# Binding the helices and acidic loop of a DjlA domain protein

The binder covers a patch near the start of the target, a bacterial co-chaperone DjlA N-terminal domain-containing protein. Helices there expose small, aliphatic and aromatic side chains, and the loop between them carries negative charge. Every structure and binding effect described here is predicted by computation, with no experimental measurement.

Target sequence: MADWKKVAKAALLSDGRIDTKEVEILKEYIFADGKVDKSELDFLAELKHGSTGSVRAFSELFLEAVKSHMLADGSISDTETKWLRKAIFADQTVDADEIALLKALKAGAKSTSPEFDALYAECVKE

The starting binder, a three-helix miniprotein of 70 residues: QLKRLSREIRRGKYVFVRRVFPLLKQGKDKEEAIRELRRMRAEIRASNASKRAKRFMERLIDRAIRILEQ

This is the structural model for those sequences.
Amino acid sequence: MADWKKVAKAALLSDGRIDTKEVEILKEYIFADGKVDKSELDFLAELKHGSTGSVRAFSELFLEAVKSHMLADGSISDTETKWLRKAIFADQTVDADEIALLKALKAGAKSTSPEFDALYAECVKE
Amino acid sequence: QLKRLSREIRRGKYVFVRRVFPLLKQGKDKEEAIRELRRMRAEIRASNASKRAKRFMERLIDRAIRILEQ
Repeated sequence: MADWKKVAKAALLSDGRIDTKEVEILKEYIFADGKVDKSELDFLAELKHGSTGSVRAFSELFLEAVKSHMLADGSISDTETKWLRKAIFADQTVDADEIALLKALKAGAKSTSPEFDALYAECVKE
Repeated sequence: QLKRLSREIRRGKYVFVRRVFPLLKQGKDKEEAIRELRRMRAEIRASNASKRAKRFMERLIDRAIRILEQ
């Protein structure tokens, strides 16, 4: 698993970007069974961090993978929120896609932790 | 010219991902993946691709082999 992540990352980022055809391959491997595990989510986060820019299709894949993983059991834990802060909300700016993610997570979860509620309040005003 | 090089590199990347990811994802058969990578390197060397595209793909292949041999 770790070796395949390293090879895949080296290949996918070899020219600094991930295009739509490569996103289709990622979808085959990330959503093959309709579930996204933590290892796959971490891998996508590494790809996001390592690219010089995101094609729209990759951003959509990444956000959908986050939603699928975080909403799988109906609740959003403090642990999952700490991951969100590190992987998505680490910088001081929050873009519209990230705000939409937080709104979708709040709407889709049956329960949210205090850490999530705090993150939401920091990023989604009013 | 840069456009042709970019297309060659991206085609090579796509072929690499298509041939190698299944072997690695299936599991833990590093030896089969390394054999496939060596086969790809031979194919690239023998191909009609530009010198720059060949060099790019060979460096990617060699990097992948080094990762798997660790």

Every edit is to the binder. Each variant is built on, and compared with, the baseline, meaning the best design so far.

## The helical face

A64→P is far inferior by the score. The alanine in binder helix 3 rests against target V7, whereas the variant has no reliable docked position. Proline lacks a backbone amide hydrogen and probably distorts the helix.

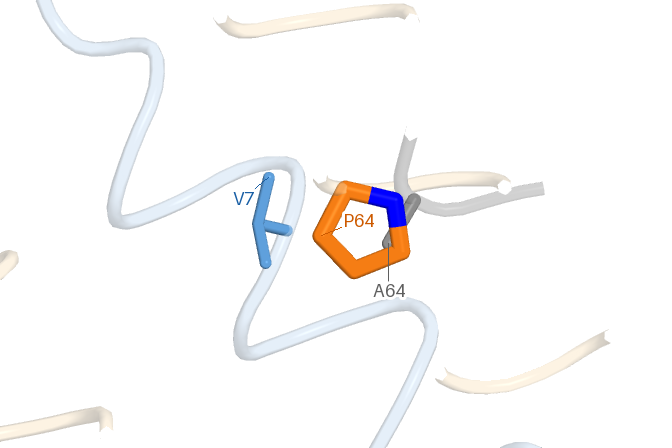
A64→P beside target V7, with the old side chain gray, the new one orange and target residues blue. In every panel, a dashed line is a polar contact in that particular model; only those that persist from model to model count as bonds in the text.

Y14→F, in helix 1, is inferior by the score. Both rings lie against target K21 and I25, so the contacts do not explain the drop. The missing hydroxyl may suit this partly polar edge.

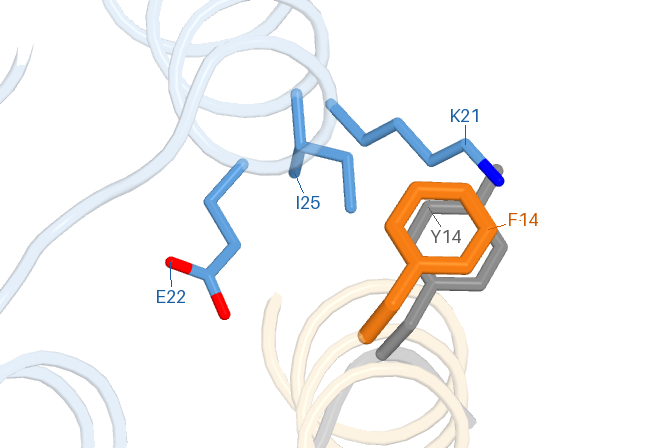
Y14→F with target K21, E22 and I25.

Together, R18→L, L24→I and F56→A score as far inferior. In the baseline, binder R18 touches target I25 and forms a salt bridge with E28, binder L24 meets target W4 and V7, and binder F56 meets target S14. The variant cannot be placed with confidence, and no single edit can be blamed.

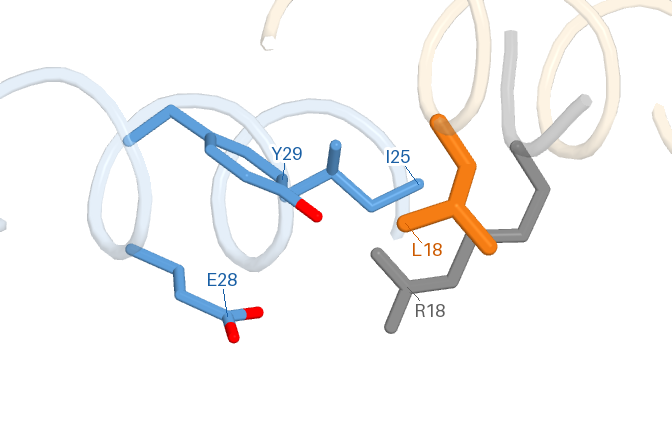
R18→L with target I25, E28 and Y29.

L23→M leaves the score essentially level. Neither side chain at this helix 1 position keeps steady contact with the target, and the starting design remains the baseline.

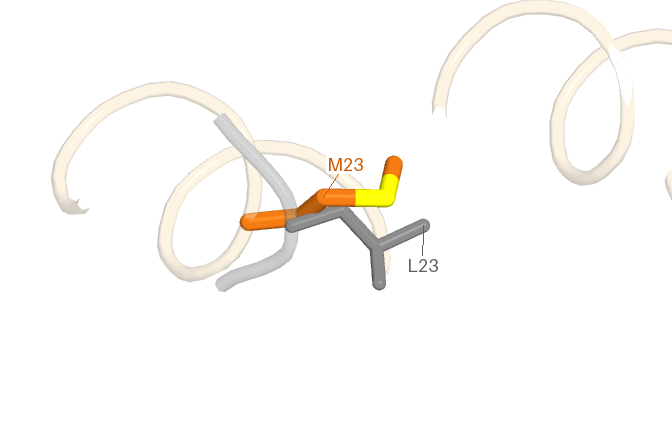
L23→M, with no target residue near enough to draw.

## The acidic loop and flanking helices

The variant with K13→Y, P22→L and L60→T is inferior by the score. Binder K13 forms salt bridges with target D15 and E22 and hydrogen bonds to the backbone of L12 and R17. Tyrosine replaces these with a hydrogen bond to the backbone of target A11. Binder L22 only grazes target Y29, and binder T60 loses hold of target A11. The binder shifts, and its R10 leaves target D15. Lost charge pairing is a plausible cause, though not an isolated one.

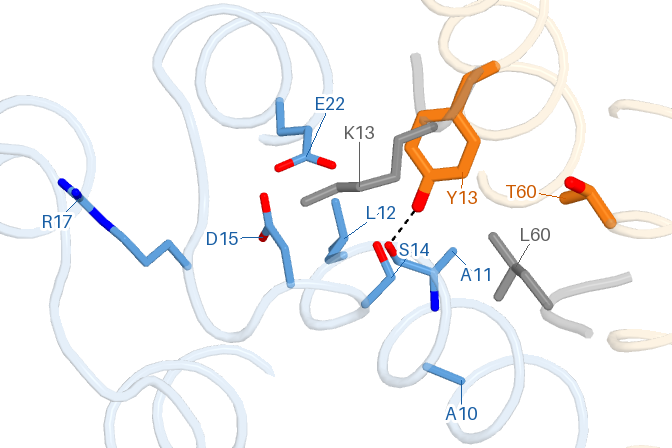
K13→Y and L60→T with target A11, L12, D15, R17 and E22.

Combining Y14→F, R63→I and A64→E gives a far inferior score. The original residues touch target K21 and I25, A10, and V7, respectively; the variant finds no dependable pose. Y14→F is already costly alone, and glutamate may add a penalty by putting charge against the target's valine.

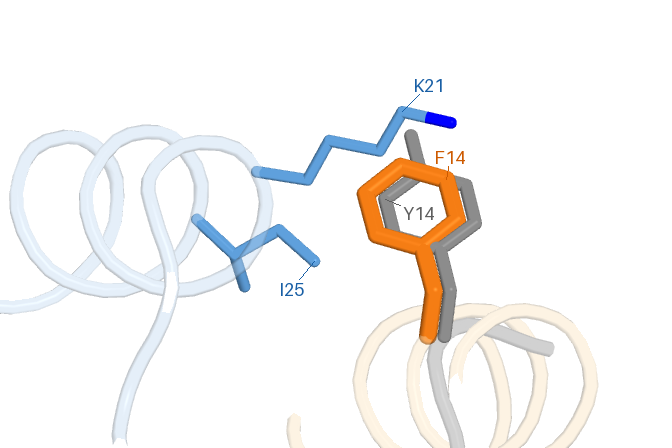
Y14→F with target K21 and I25.

I9→Y, V20→I and L24→F score about the same as the baseline. Binder F24 adds target M1 to its neighbors W4 and V7, position 20 still only brushes V7, and position 9 loses its faint contact with target D15. Binder F21 gains packing while binder R10 loses its bridge to target E22, so gains and losses may cancel. These edits are not kept.

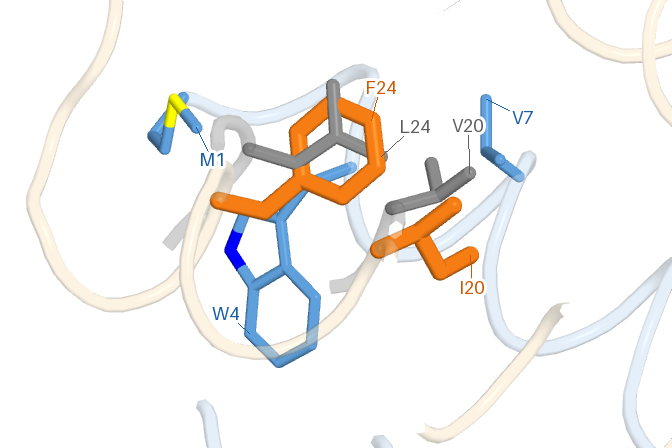
L24→F and V20→I with target M1, W4 and V7.

By the score, K13→N with L60→Y and I67→R is far inferior, and no convincing complex emerges. The edits remove the lysine's charge from the acidic loop, enlarge the residue against target A11, and put a charge where isoleucine meets target K6 and V7. Any of these could contribute.

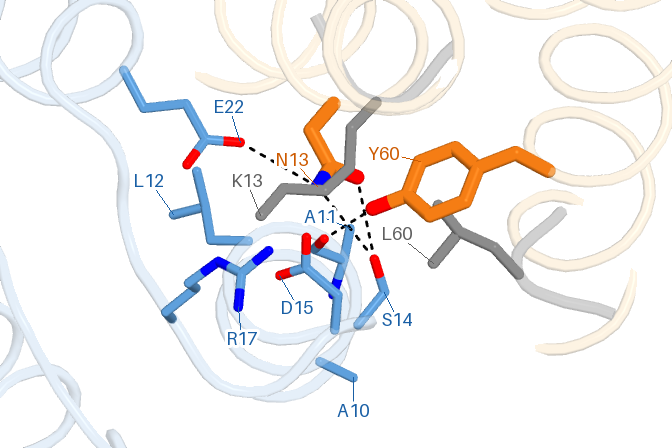
K13→N and L60→Y with target A11, S14, D15 and E22.

## Around target W4

V20→I, L23→M and L37→F together are superior by the score. Binder V20 only skims target V7, but I20 reaches W4, V7 and A8. Binder M23 and F37, the latter in helix 2, both meet target W4, which neither leucine touches steadily. Binder F21 also gains target I25 and L26, although binder F16 and L24 lose V7.

Closer hydrophobic packing around the tryptophan may explain the gain. L23→M alone is neutral, as is V20→I in other company, and L37→F is never tested alone, so credit belongs to the set. All three edits enter the new baseline.

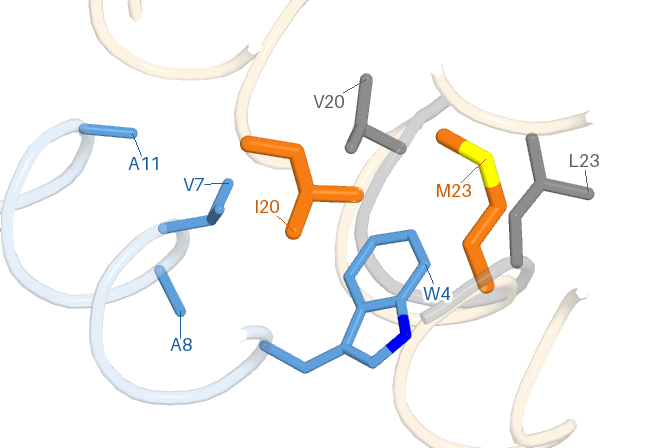
V20→I and L23→M with target W4, V7, A8 and A11.

With K28→Y, the score hardly moves. The lysine, in a binder loop, lightly touches target W4, while tyrosine makes no lasting contact. Binder I20 loses its packing, perhaps offset by binder L24 regaining target V7 and binder K25 pairing with target E40. The edit is dropped.

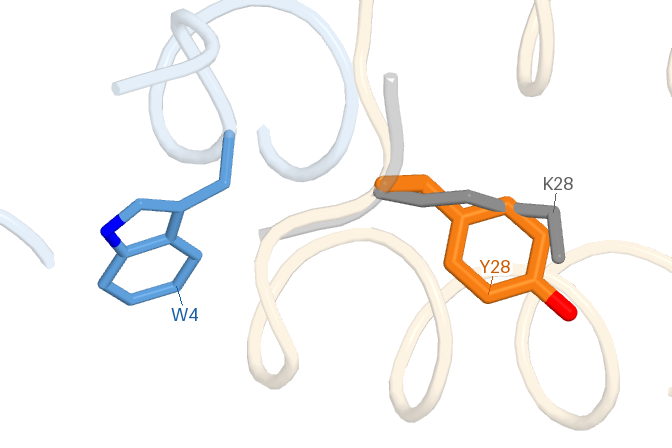
K28→Y beside target W4.

V17→F proves far inferior by the score. The valine in helix 1 fits against target A11, L12 and I25. Phenylalanine gives up A11 and reaches E22 and L26, while binder I20 loses W4, V7 and A8. The ring may be too large for this central position, though the previous variant tolerates the same loss at I20.

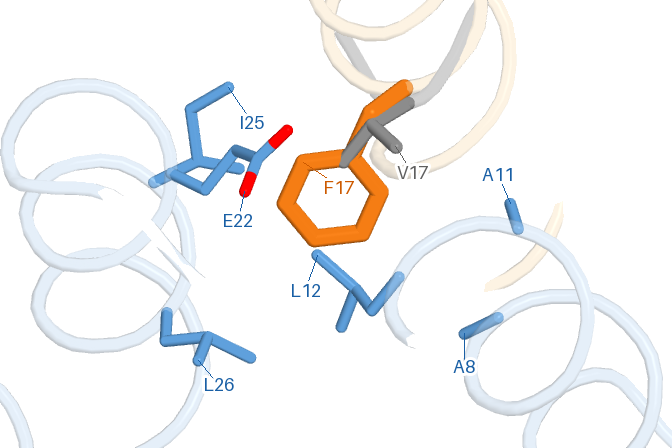
V17→F with target A11, L12, E22, I25 and L26.

## The loop edge and helix 3

The score rates K13→N, K25→F and Q70→E as far inferior, and the docking becomes uncertain. Binder K25 touches target Y29 in the baseline, and binder Q70 has no stable partner. Asparagine at 13 is shorter than lysine and cannot form salt bridges, making it a suspect, but again it is not tested alone.

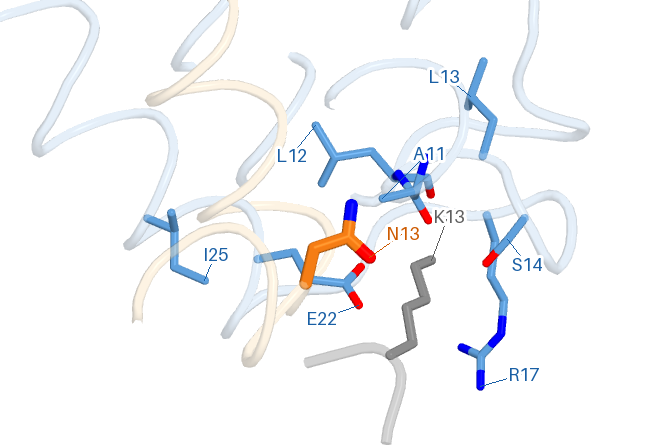
K13→N, overlaid on the baseline pose, with target L12, R17 and E22.

R10→F, Y14→L and K28→A also come out far inferior by the score. Binder R10 pairs with target D15, D19 and E22, despite the nearby positive R17; phenylalanine merely rests on D19. Binder L14 keeps target K21 but loses I25, and binder A28 has no steady contact. The bridge from binder R18 to target E28 disappears too. Weaker charge pairing probably matters, but the effects cannot be separated.

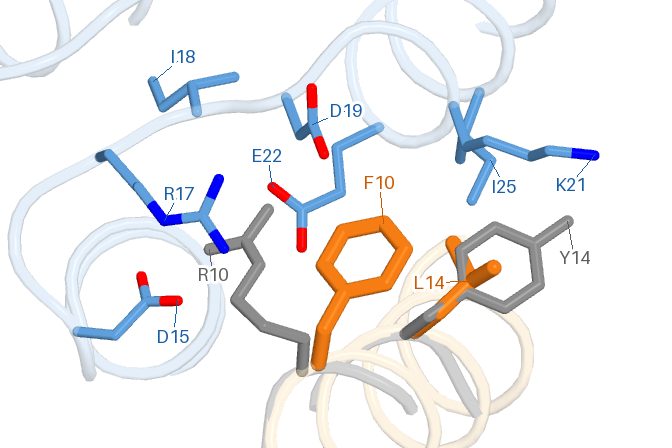
R10→F and Y14→L with target D15, D19, K21, E22 and I25.

A64→P, now on the current baseline, is far inferior by the score. Proline touches target V7 more than alanine does, yet binder F56 and L60 lose target S14, and binder I67 loses target D3. Losses on both sides of the edit fit the idea of a distorted helix 3.

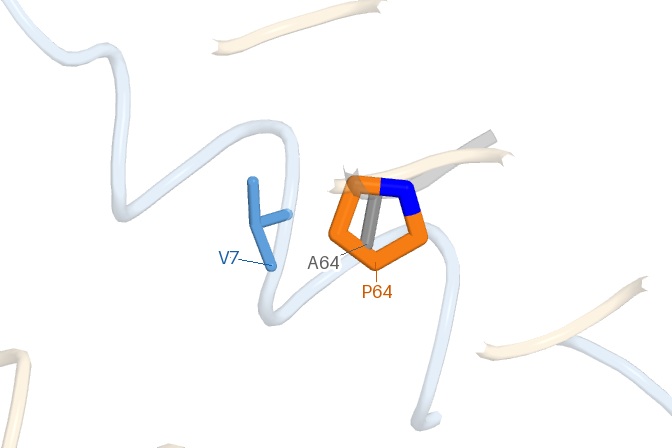
A64→P beside target V7.

For I20→S, the score is far inferior. Isoleucine covers target W4, V7 and A8, whereas serine holds no contact and the binder docks differently. A small polar residue seems unable to replace a branched hydrophobic one here.

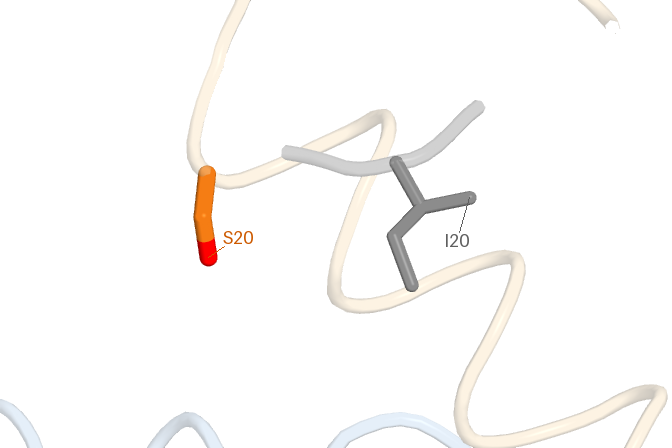
I20→S, with the baseline binder overlaid on the new pose and no target residue close enough to draw.

Q70→R makes no real difference to the score and is not retained. Neither residue at the binder's C terminus engages the target consistently.

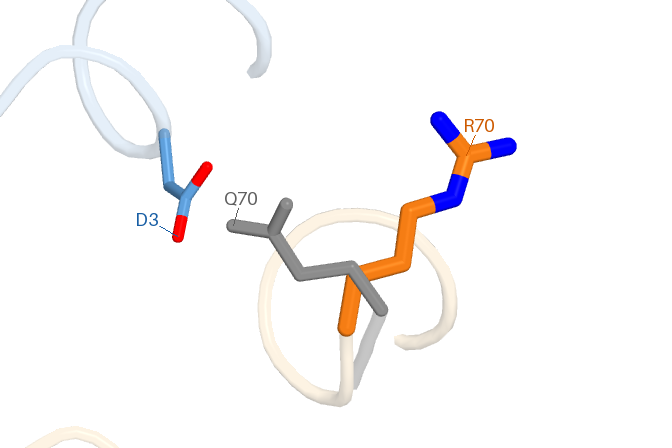
Q70→R with target D3.

The helix 3 edits F56→W, L60→Y and L68→I yield a far inferior score. Binder W56 has only a glancing contact with target S14, binder Y60 keeps S14 but loses A11, and binder I68 adds target A2 to V7. Binder K30 also loses its salt bridge to target D3. The larger rings may fit this shallow surface poorly, though neither is tested alone.

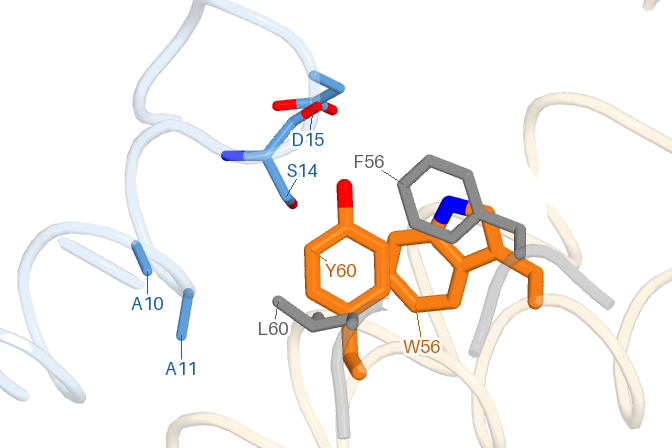
L60→Y and F56→W with target A10, A11, S14 and D15.

K13→L on its own is far inferior by the score, leaving no trustworthy pose. Leucine can neither pair with target D15 and E22 nor donate side-chain hydrogen bonds to the loop backbone. This single edit supports the inference that losing the lysine also hurts the earlier combinations.

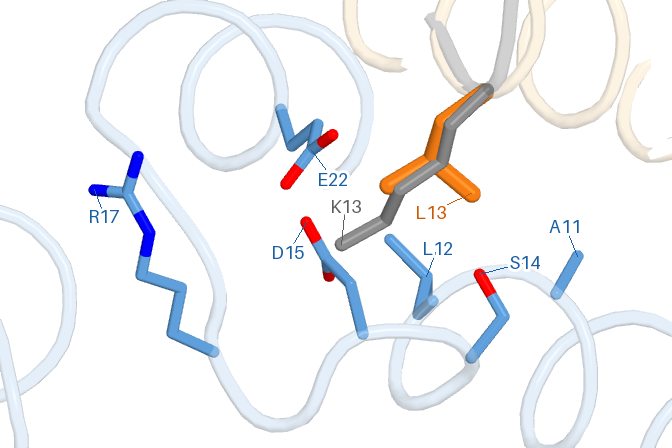
K13→L, overlaid on the baseline pose, with target L12, D15, R17 and E22.

## Helix 2

A33→G is superior by the score and is carried forward. Alanine presses on target W4, while glycine scarcely reaches it. Binder K28 now packs against W4, and binder I20 no longer does. Removing the methyl group may let the tryptophan settle toward the binder's loop, although the contacts do not establish this.

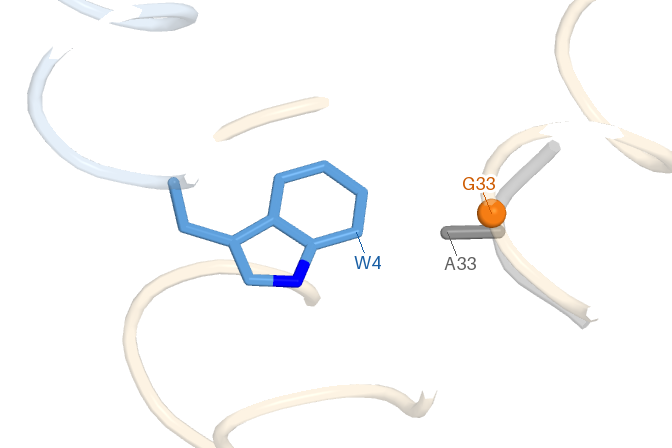
A33→G beside target W4.

## What the predictions favor

The best design carries V20→I, L23→M, L37→F and A33→G. It is far superior to the start by the score, and its interface is predicted with confidence.

Final sequence: QLKRLSREIRRGKYVFVRRIFPMLKQGKDKEEGIREFRRMRAEIRASNASKRAKRFMERLIDRAIRILEQ

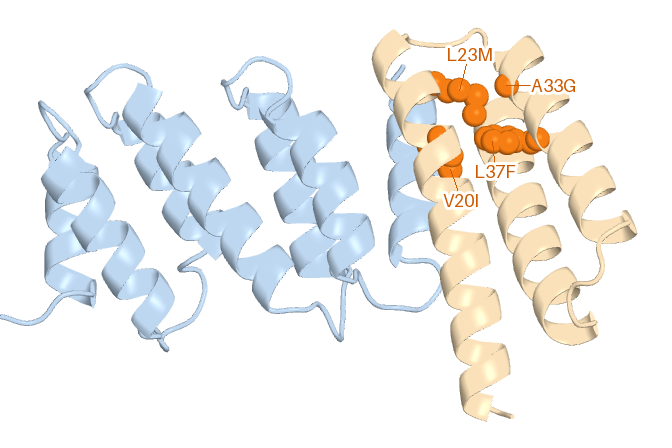
The final complex, with the target pale blue, the binder pale orange and the side chains that differ from the start as orange spheres.

At the target's acidic D15, D19 and E22, the predictions favor long, positive side chains: binder K13 most clearly, and probably R10. Binder R18 and K30 supply further pairing with target E28 and D3.

The helical face favors hydrophobic residues of the right size. Binder V17 sits against target A11, L12 and I25, binder I20 covers target V7 and A8, and binder F21 extends to target L26, Y29 and F43. Tyrosine is preferred to phenylalanine at binder position 14. Target W4 is best accommodated by binder M23, L24, K28 and F37, with glycine at 33. Along helix 3, binder F56, L60, A64, I67 and L68 follow the target surface from S14 to D3.

The predictions argue against removing the charge at binder position 13, a bulky ring at 17, a small polar residue at 20 and proline at 64. Larger rings at 56 and 60 are also suspect, though that evidence comes only from combined edits.